Shaping a minibinder against a NifU-type protein

A surface that mixes aromatic rings, exposed backbone and charged side chains poses a threefold chemical problem: a binder has to cover the rings, supply hydrogen-bond partners and accommodate the charges. Here that surface belonged to a NIF system FeS cluster assembly NifU N-terminal domain-containing protein from Nevskiaceae, and the sequence used may be just one domain of it.

Target sequence: MSAPNAYGYPGPIWARFSAPTHVGDLDRPQGRLLLVEVGSPSAKSLLRLQLDLVDGGVAAARFKAYGCPTTIAVGEWLAAWLEHNTVARWPDLHAMQIREALEIPDDRAHCALMGEDAVRALHQQVAA

Starting binder, 64 residues: MKTYKSYRVTITPSVPDPESLLRAAADLEEVEPTPEAVEFARRAGDGPGLSYEDGTLYLVQEVD

In silico complex, binder last:
């Protein structure tokens, strides 16, 4: 369990916010490039995901985010999750799973909902 | 037309939330905002935000 910072962010959030490994863009996708962007003006945040879809699996995922440390942590968690979960598993992901994995407090619950929204939007692009 | 400022944030164990960073902005290194950071901030709506660019963390703020 990671130690909290001076502002009390849970360890799973801090680890991902302070040292993300999936930030950026995909340069040369091998298969189908999917790109979604979700956000809320009331939440003052934006999450963008890009992924390289090959035969129902994600060869690589990258994100960019604008917002608080929790928003960035959700982006990092979700990019990593997508790299380990095929499209068939995407409908199983719900905001509560993200909240539990990152220990997201109630006042940041909207960040987990953004993550769920992103996966739903990605799934809709695959079905189109 | 909205105007934006950007500040480089050094990751330490005590990196605060965006509103707290704005209160301390006089102590942060102001840098020229990138077009991508401005585009992201505009689409996210009013308010300050944190964003990574090329491995560096920035605080971006709309100013009037």
């Amino acid at each position: 369990m990671s130690a909290p910072n001076a502002y009390g962010y849970p360890g799973p959030i801090w680890a991902r916010f302070s040292a993300p490994t999936h930030v950026g863009d995909l340069d040369r996708p091998q298969g189908r490039l999917l790109l979604v962007e979700v956000g809320s003006p009331s939440a003052k945040s934006l999450l963008r995901l890009q992924l390289d879809l090959v035969d129902g699996g994600v060869a690589a995922a990258r994100f960019k985010a604008y917002g608080c440390p929790t928003t960035i942590a959700v982006g990092e968690w979700l990019a990593a999750w997508l790299e380990h979960n095929t499209v068939a598993r995407w409908p199983d992901l719900h905001a509560m799973q993200i909240r539990e994995a990152l220990e997201i407090p109630d006042d940041r619950a909207h960040c987990a909902l953004m993550g769920e929204d992103a996966v739903r939007a990605l799934h809709q692009q695959v079905a189109a | 037309m909205k105007t934006y400022k950007s500040y480089r944030v050094t990751i330490t164990p005590s990196v605060p939330d965006p509103e707290s960073l704005l209160r301390a902005a006089a102590d942060l290194e102001e840098v020229e905002p990138t077009p991508e950071a401005v585009e992201f901030a505009r689409r996210a709506g009013d308010g300050p935000g944190l964003s990574y660019e090329d491995g560096t963390l920035y605080l971006v703020q709309e100013v009037d």

All structures were computed, and the effect of each sequence change was inferred from the predicted interface, not measured. Every round altered the best binder so far, called the reference, and was compared with it.

Round 1 made R43E + G49A. In the binder's third helix, R43 had formed a salt bridge with target E37 and touched target L46, while G49, in the second strand, had hydrogen-bonded through its backbone to target Y66. The pair was predicted to weaken binding and was dropped. The binder shifted, E43 lay against target P41, A49 lost the hydrogen bond, and binder E36 parted from target K64. The added methyl at 49 may have crowded a close backbone approach, though the charge reversal could also have contributed.

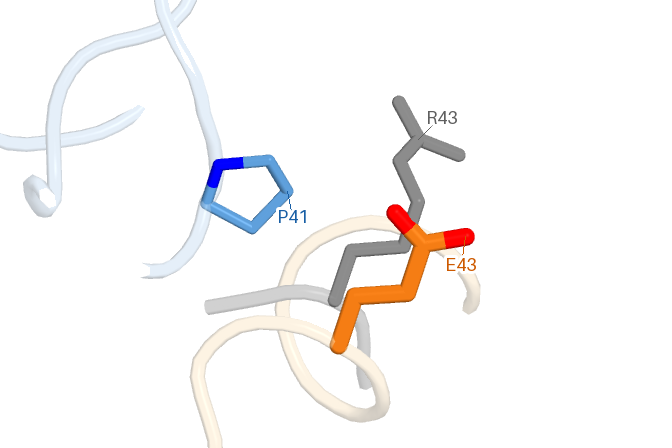
R43E near target P41, with the old binder overlaid on the new pose, the old side chain in gray, the new in orange and target residues in blue. Each close-up shows one of several predicted models, with close polar atoms joined by dashes; a bond that most other predictions lack is treated as absent in the text.

Round 2 tried T12V + E36H. T12, in the first helix, had grazed target W14, and E36, in the third, had formed a salt bridge with target K64. The calculation strongly disfavored the variant. H36 still touched that lysine but without the bridge, V12 had no steady partner, and binder V15 left target W14 and F17. Either the lost polar pairing or the loosened aromatic cover could have been responsible.

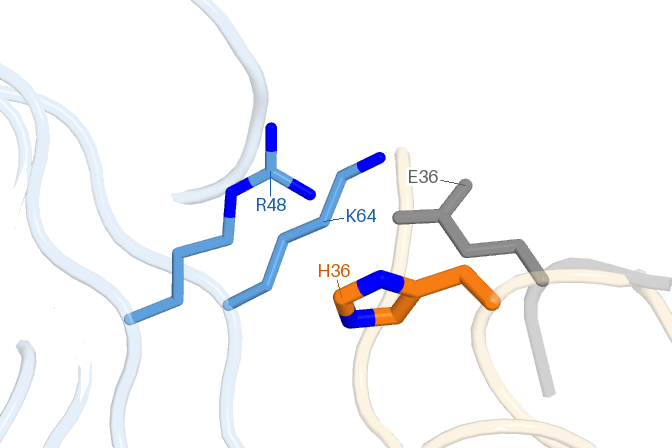
E36H beside target R48 and K64.

In round 3 came P13G + D17N. The binder's first-helix P13 had brushed target N5, A6 and W14, and its loop residue D17 had brushed target Y9. Together the substitutions were predicted to be harmless but no help, so the reference stayed. G13 made no lasting contact and N17 remained marginal, suggesting that neither original side chain contributed much.

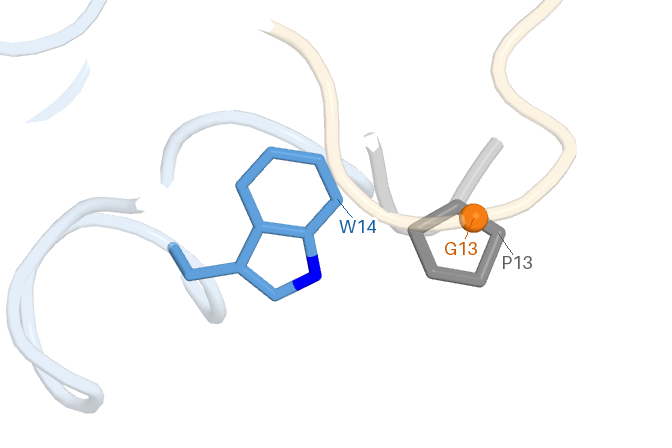
P13G near target W14.

Round 4 combined A44G + Y52S. A44, in the third helix, had rested on target S45 and Y66. Y52, in the second strand, had covered target P20, V23 and I72 and hydrogen-bonded to the backbone of target F17. This binder was predicted to bind far worse and was discarded. No reliable pose emerged, so new contacts could not be read. Both substitutions removed nonpolar surface, and glycine may also have destabilized the helix.

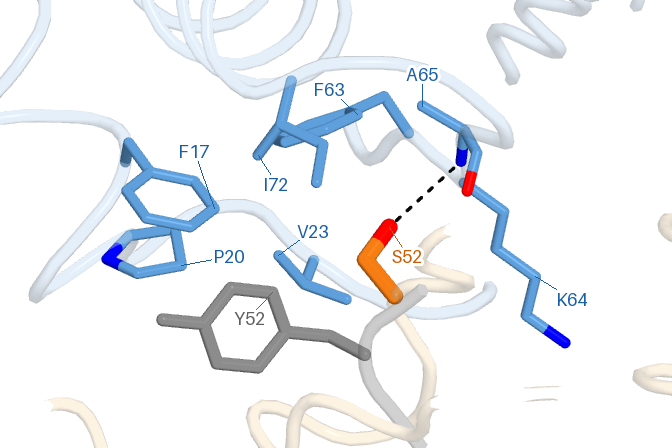
Y52S with target F17, P20, V23 and I72.

Round 5 introduced E36L + P48D, replacing the binder's salt-bridge partner for target K64 and a loop proline that had skimmed target Y66. The pair was predicted to be very harmful and was not kept. Again the model could not place the binder with confidence. Leucine offers lysine no polar partner, and removing proline may have loosened the loop, but the two effects could not be separated.

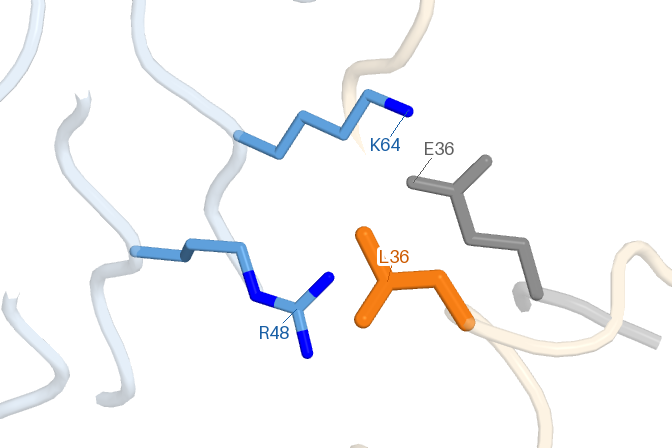
E36L beside target R48 and K64.

Round 6 made T12E + D17G + G47L. T12 and D17 had lain just within reach of target W14 and Y9, respectively, and G47, in the loop after the third helix, had a backbone hydrogen bond to target Y66. The set was predicted to strengthen binding and became the reference. L47 kept that bond and leaned on target K44, as did binder A44, while E12 and G17 had no steady partners. Covering the hydrocarbon stem of the lysine was a plausible gain, although no substitution was tested alone.

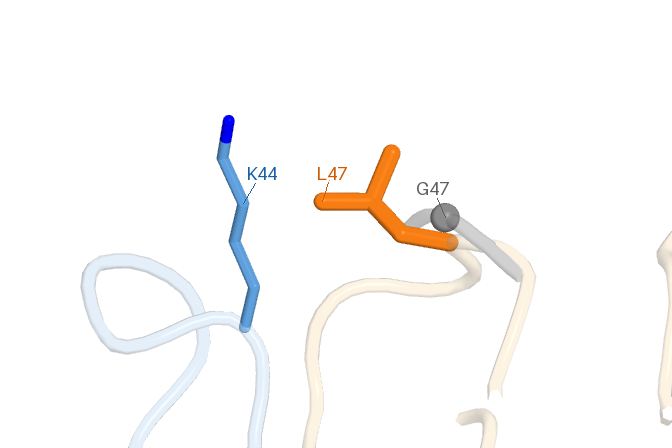
G47L next to target K44.

Round 7 tested Y52W + V60L. Y52 had occupied its nonpolar patch, by now hydrogen-bonding to the backbone of both target F17 and S18. V60, in the third strand, had sat against target Y66. Binding was predicted to weaken sharply, and the reference stood. W52 kept the patch but lost the bond to S18, while L60 hardly reached Y66. Leucine's different branching may have suited that ring poorly, though the tryptophan could have shared the blame.

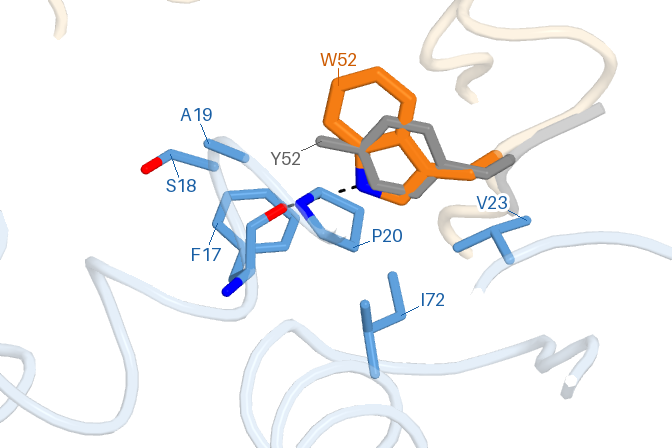
Y52W among target F17, S18, P20, V23 and I72.

Round 8 paired G17E + Y52V, changing a loop glycine with no regular partner and the same tyrosine. The calculation disfavored the pair, and it was set aside. E17 gained a salt bridge with target R108. V52 touched target V23, A65 and I72 and made a backbone hydrogen bond with A65, but gave up target P20, F17 and S18. Valine was probably too short to span the patch.

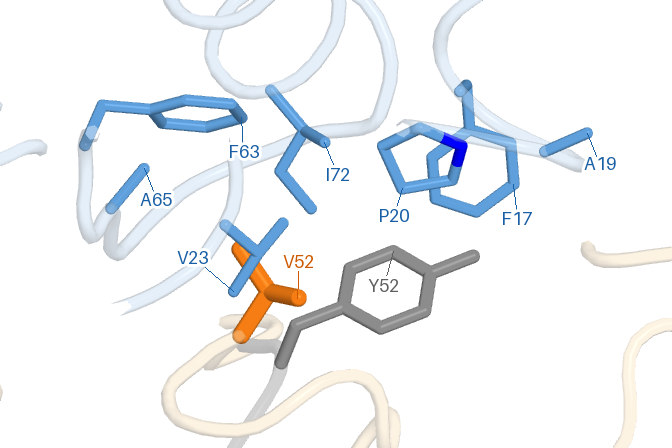
Y52V with target F17, P20, V23, A65 and I72.

Round 9 brought I11P + P13M to the first helix, where I11 had contacted target W14, F17 and S18 and P13 had only grazed target W14. The variant was predicted to bind better and took over as the reference. P11 kept the isoleucine's partners, and M13 had no steady ones. Binder E12 now reached target Y7 and W14, and binder S14 reached target F17. Moving the proline may have reseated this short helix against the rings.

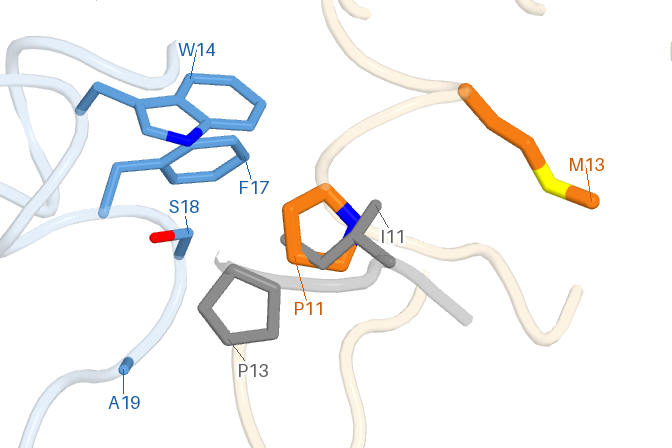
I11P + P13M near target W14, F17 and S18.

Round 10 made E36Q + L47A. E36 had formed salt bridges with target R48 and K64 but also lay near the like-charged target D25. L47 had touched target K44, with a backbone hydrogen bond to target Y66. The pair was predicted to be helpful and was carried forward. Q36 hydrogen-bonded to K64, and A47 kept the leucine's contacts. The neutral amide may have retained a polar link while escaping repulsion from D25, and a large side chain seemed unnecessary at 47.

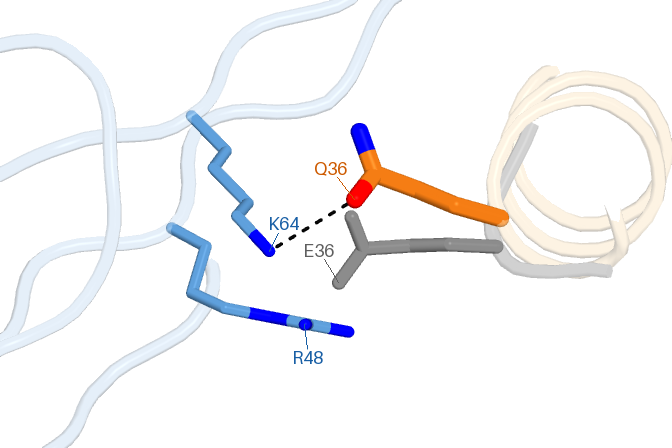
E36Q beside target R48 and K64.

Round 11 tried P11N + A37V + F40L. P11 had lain on target W14, F17 and S18. In the third helix, A37 had skimmed target Y66, and F40 had spanned target L46, R48, K64 and Y66. The trio was strongly disfavored by the calculation and was dropped. N11 touched only target M1, V37 remained marginal, and L40 retained only Y66. Nonpolar cover was thus stripped from separate patches, either of which might have explained the result.

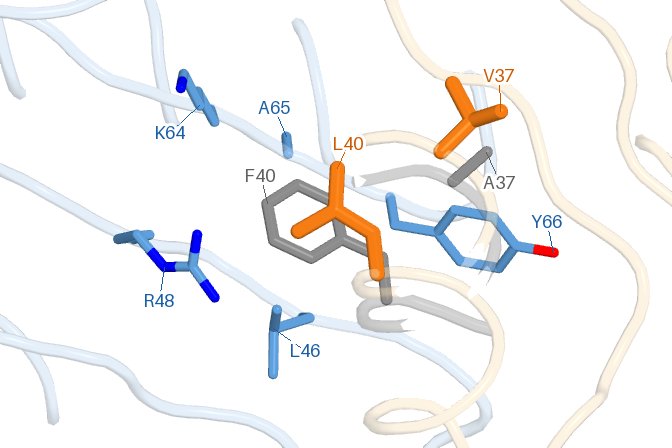
F40L + A37V with target L46, R48, K64 and Y66.

Round 12 combined Q36E + A44L. Q36 had hydrogen-bonded to target K64, and A44 had nestled against target K44, S45 and Y66. A large loss of binding was predicted, so neither was kept. E36 regained its salt bridges, while L44 left target K44 and spread onto target S40, P41 and L46. Because earlier references had accommodated E36, crowding by leucine was the likelier cause, despite its extra contacts.

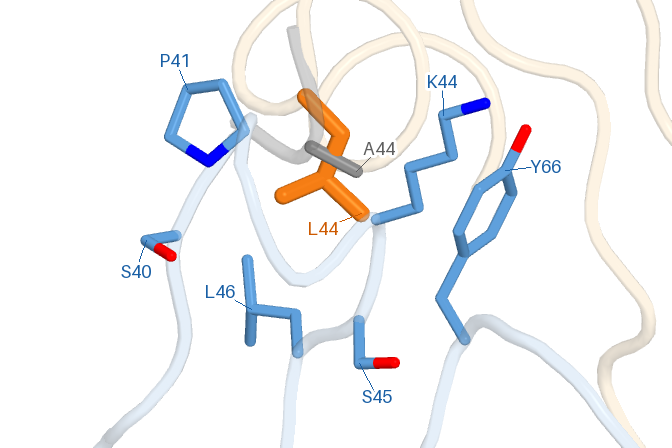
A44L among target S40, P41, K44, S45, L46 and Y66.

Round 13 revisited two substitutions as R43E + Y52W. R43 had touched target L46 and paired with target E37 while lying near target R48, and Y52 had held its usual patch and backbone bonds. Predicted binding was about unchanged, and the reference remained. E43 now paired with R48 and lay near E37, trading one attraction and repulsion for another. W52 again kept the patch without the S18 bond. Unless their effects cancelled, both were tolerable, which cast suspicion back on G49A and V60L.

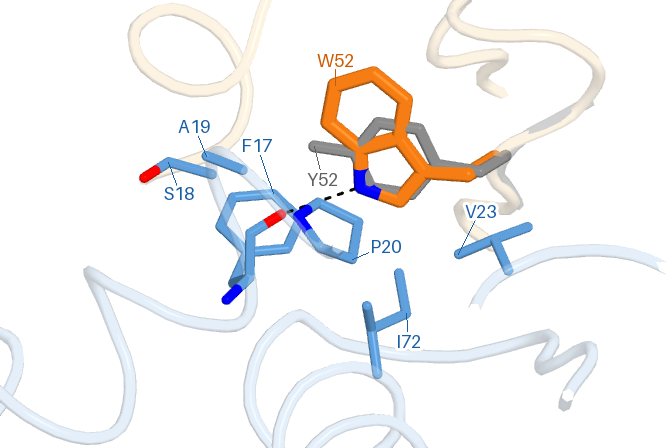
Y52W with target F17, S18, P20, V23 and I72.

Round 14 made V15A + L22A. V15, in the first helix, had touched target Y7, Y9 and W14, with a backbone hydrogen bond to Y9. L22, in the second helix, had no steady target contact. The calculation favored the pair, which gave the next reference. A15 kept the bond and its contacts with Y7 and W14, A22 stayed off the interface, and binder V60 regained a backbone hydrogen bond to target Y66. The contacts did not clearly explain the gain.

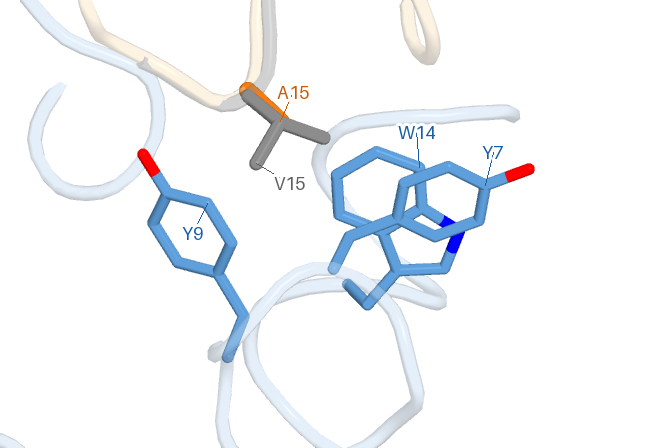
V15A among target Y7, Y9 and W14.

Round 15 tested E12G + A44L + Y52W. E12 had rested on target Y7, A44 on target K44, S45 and Y66, and Y52 on target P20, V23 and I72. The set was predicted to be harmful and was not adopted. G12 only brushed target Y7 and W14, L44 again left target K44 for S40 and P41, and W52 lacked the bond to target S18. Crowding at 44 would fit both this result and round 12, although the other substitutions may have mattered.

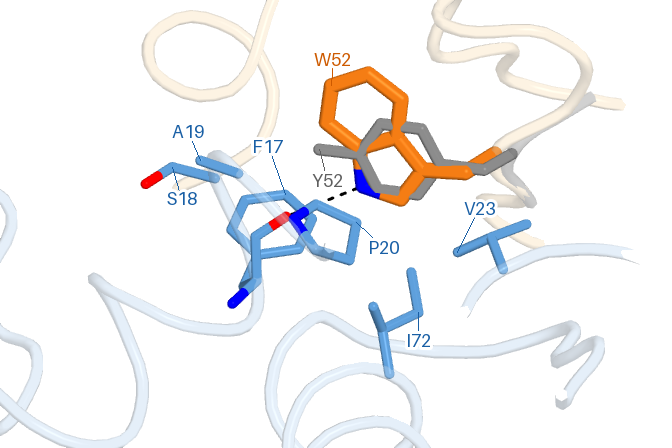
Y52W against target F17, S18, P20, V23 and I72.

Round 16 introduced G45V + V60I. The binder's loop residue G45 had grazed target P41, and V60 had touched target Y66 and hydrogen-bonded to it through the backbone. This variant was predicted to bind much worse and was discarded. I60 preserved the valine's contacts and V45 met target P41 and K44, but binder Q36 lost target K64. Valine may have strained a turn suited to glycine, or the extra bulk at 60 may have displaced the binder.

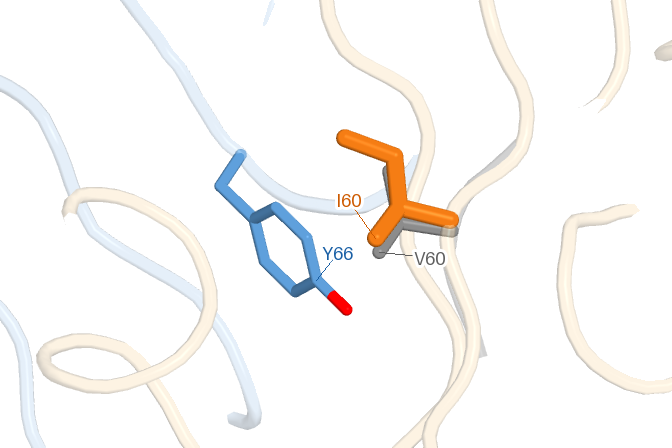
V60I beside target Y66.

The best design overall was the reference from round 14, predicted to bind far better than the start and with a confidently modelled interface. It carried I11P + T12E + P13M + V15A + D17G + L22A + E36Q + G47A.

Final binder: MKTYKSYRVTPEMSAPGPESLARAAADLEEVEPTPQAVEFARRAGDAPGLSYEDGTLYLVQEVD

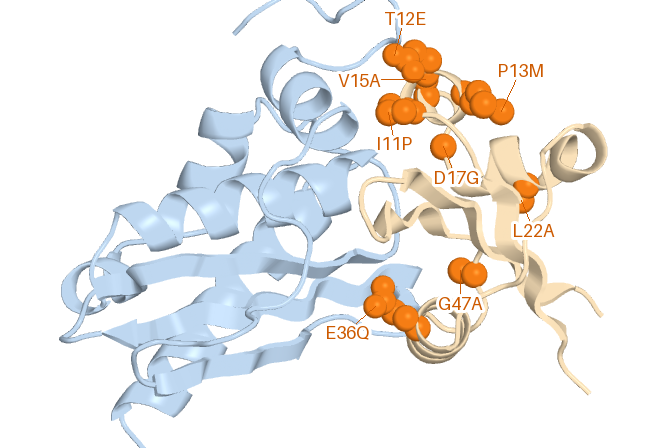
The whole final complex, with the target in pale blue, the binder in pale orange and side chains that differ from the start as orange spheres.

Since substitutions always came in groups, the preferences at single positions remain inferences. The predictions favored a binder that surrounded target Y66 with F40, A41, A44 and V60 and offered it backbone hydrogen bonds from positions 47, 49 and 60. Alongside, binder L50 and S51 hydrogen-bonded to the backbone of target G67 and A65. Target Y7, W14 and F17 suited compact nonpolar residues such as binder P11 and A15, with binder L50 and L57 also covering F17.

The calculations further favored a broad aromatic side chain at binder position 40 and another at 52, where tyrosine covered target P20, V23 and I72 and tryptophan was at best neutral. Facing target K64, position 36 did best with glutamine, glutamate was workable, and histidine and leucine appeared only in strongly disfavored designs. Either charge seemed acceptable at 43, between target E37 and R48. The predictions argued against shrinking 40 or 52, putting a polar residue at 11, departing from alanine at 44 or valine at 60, and replacing the glycines at 45 and 49.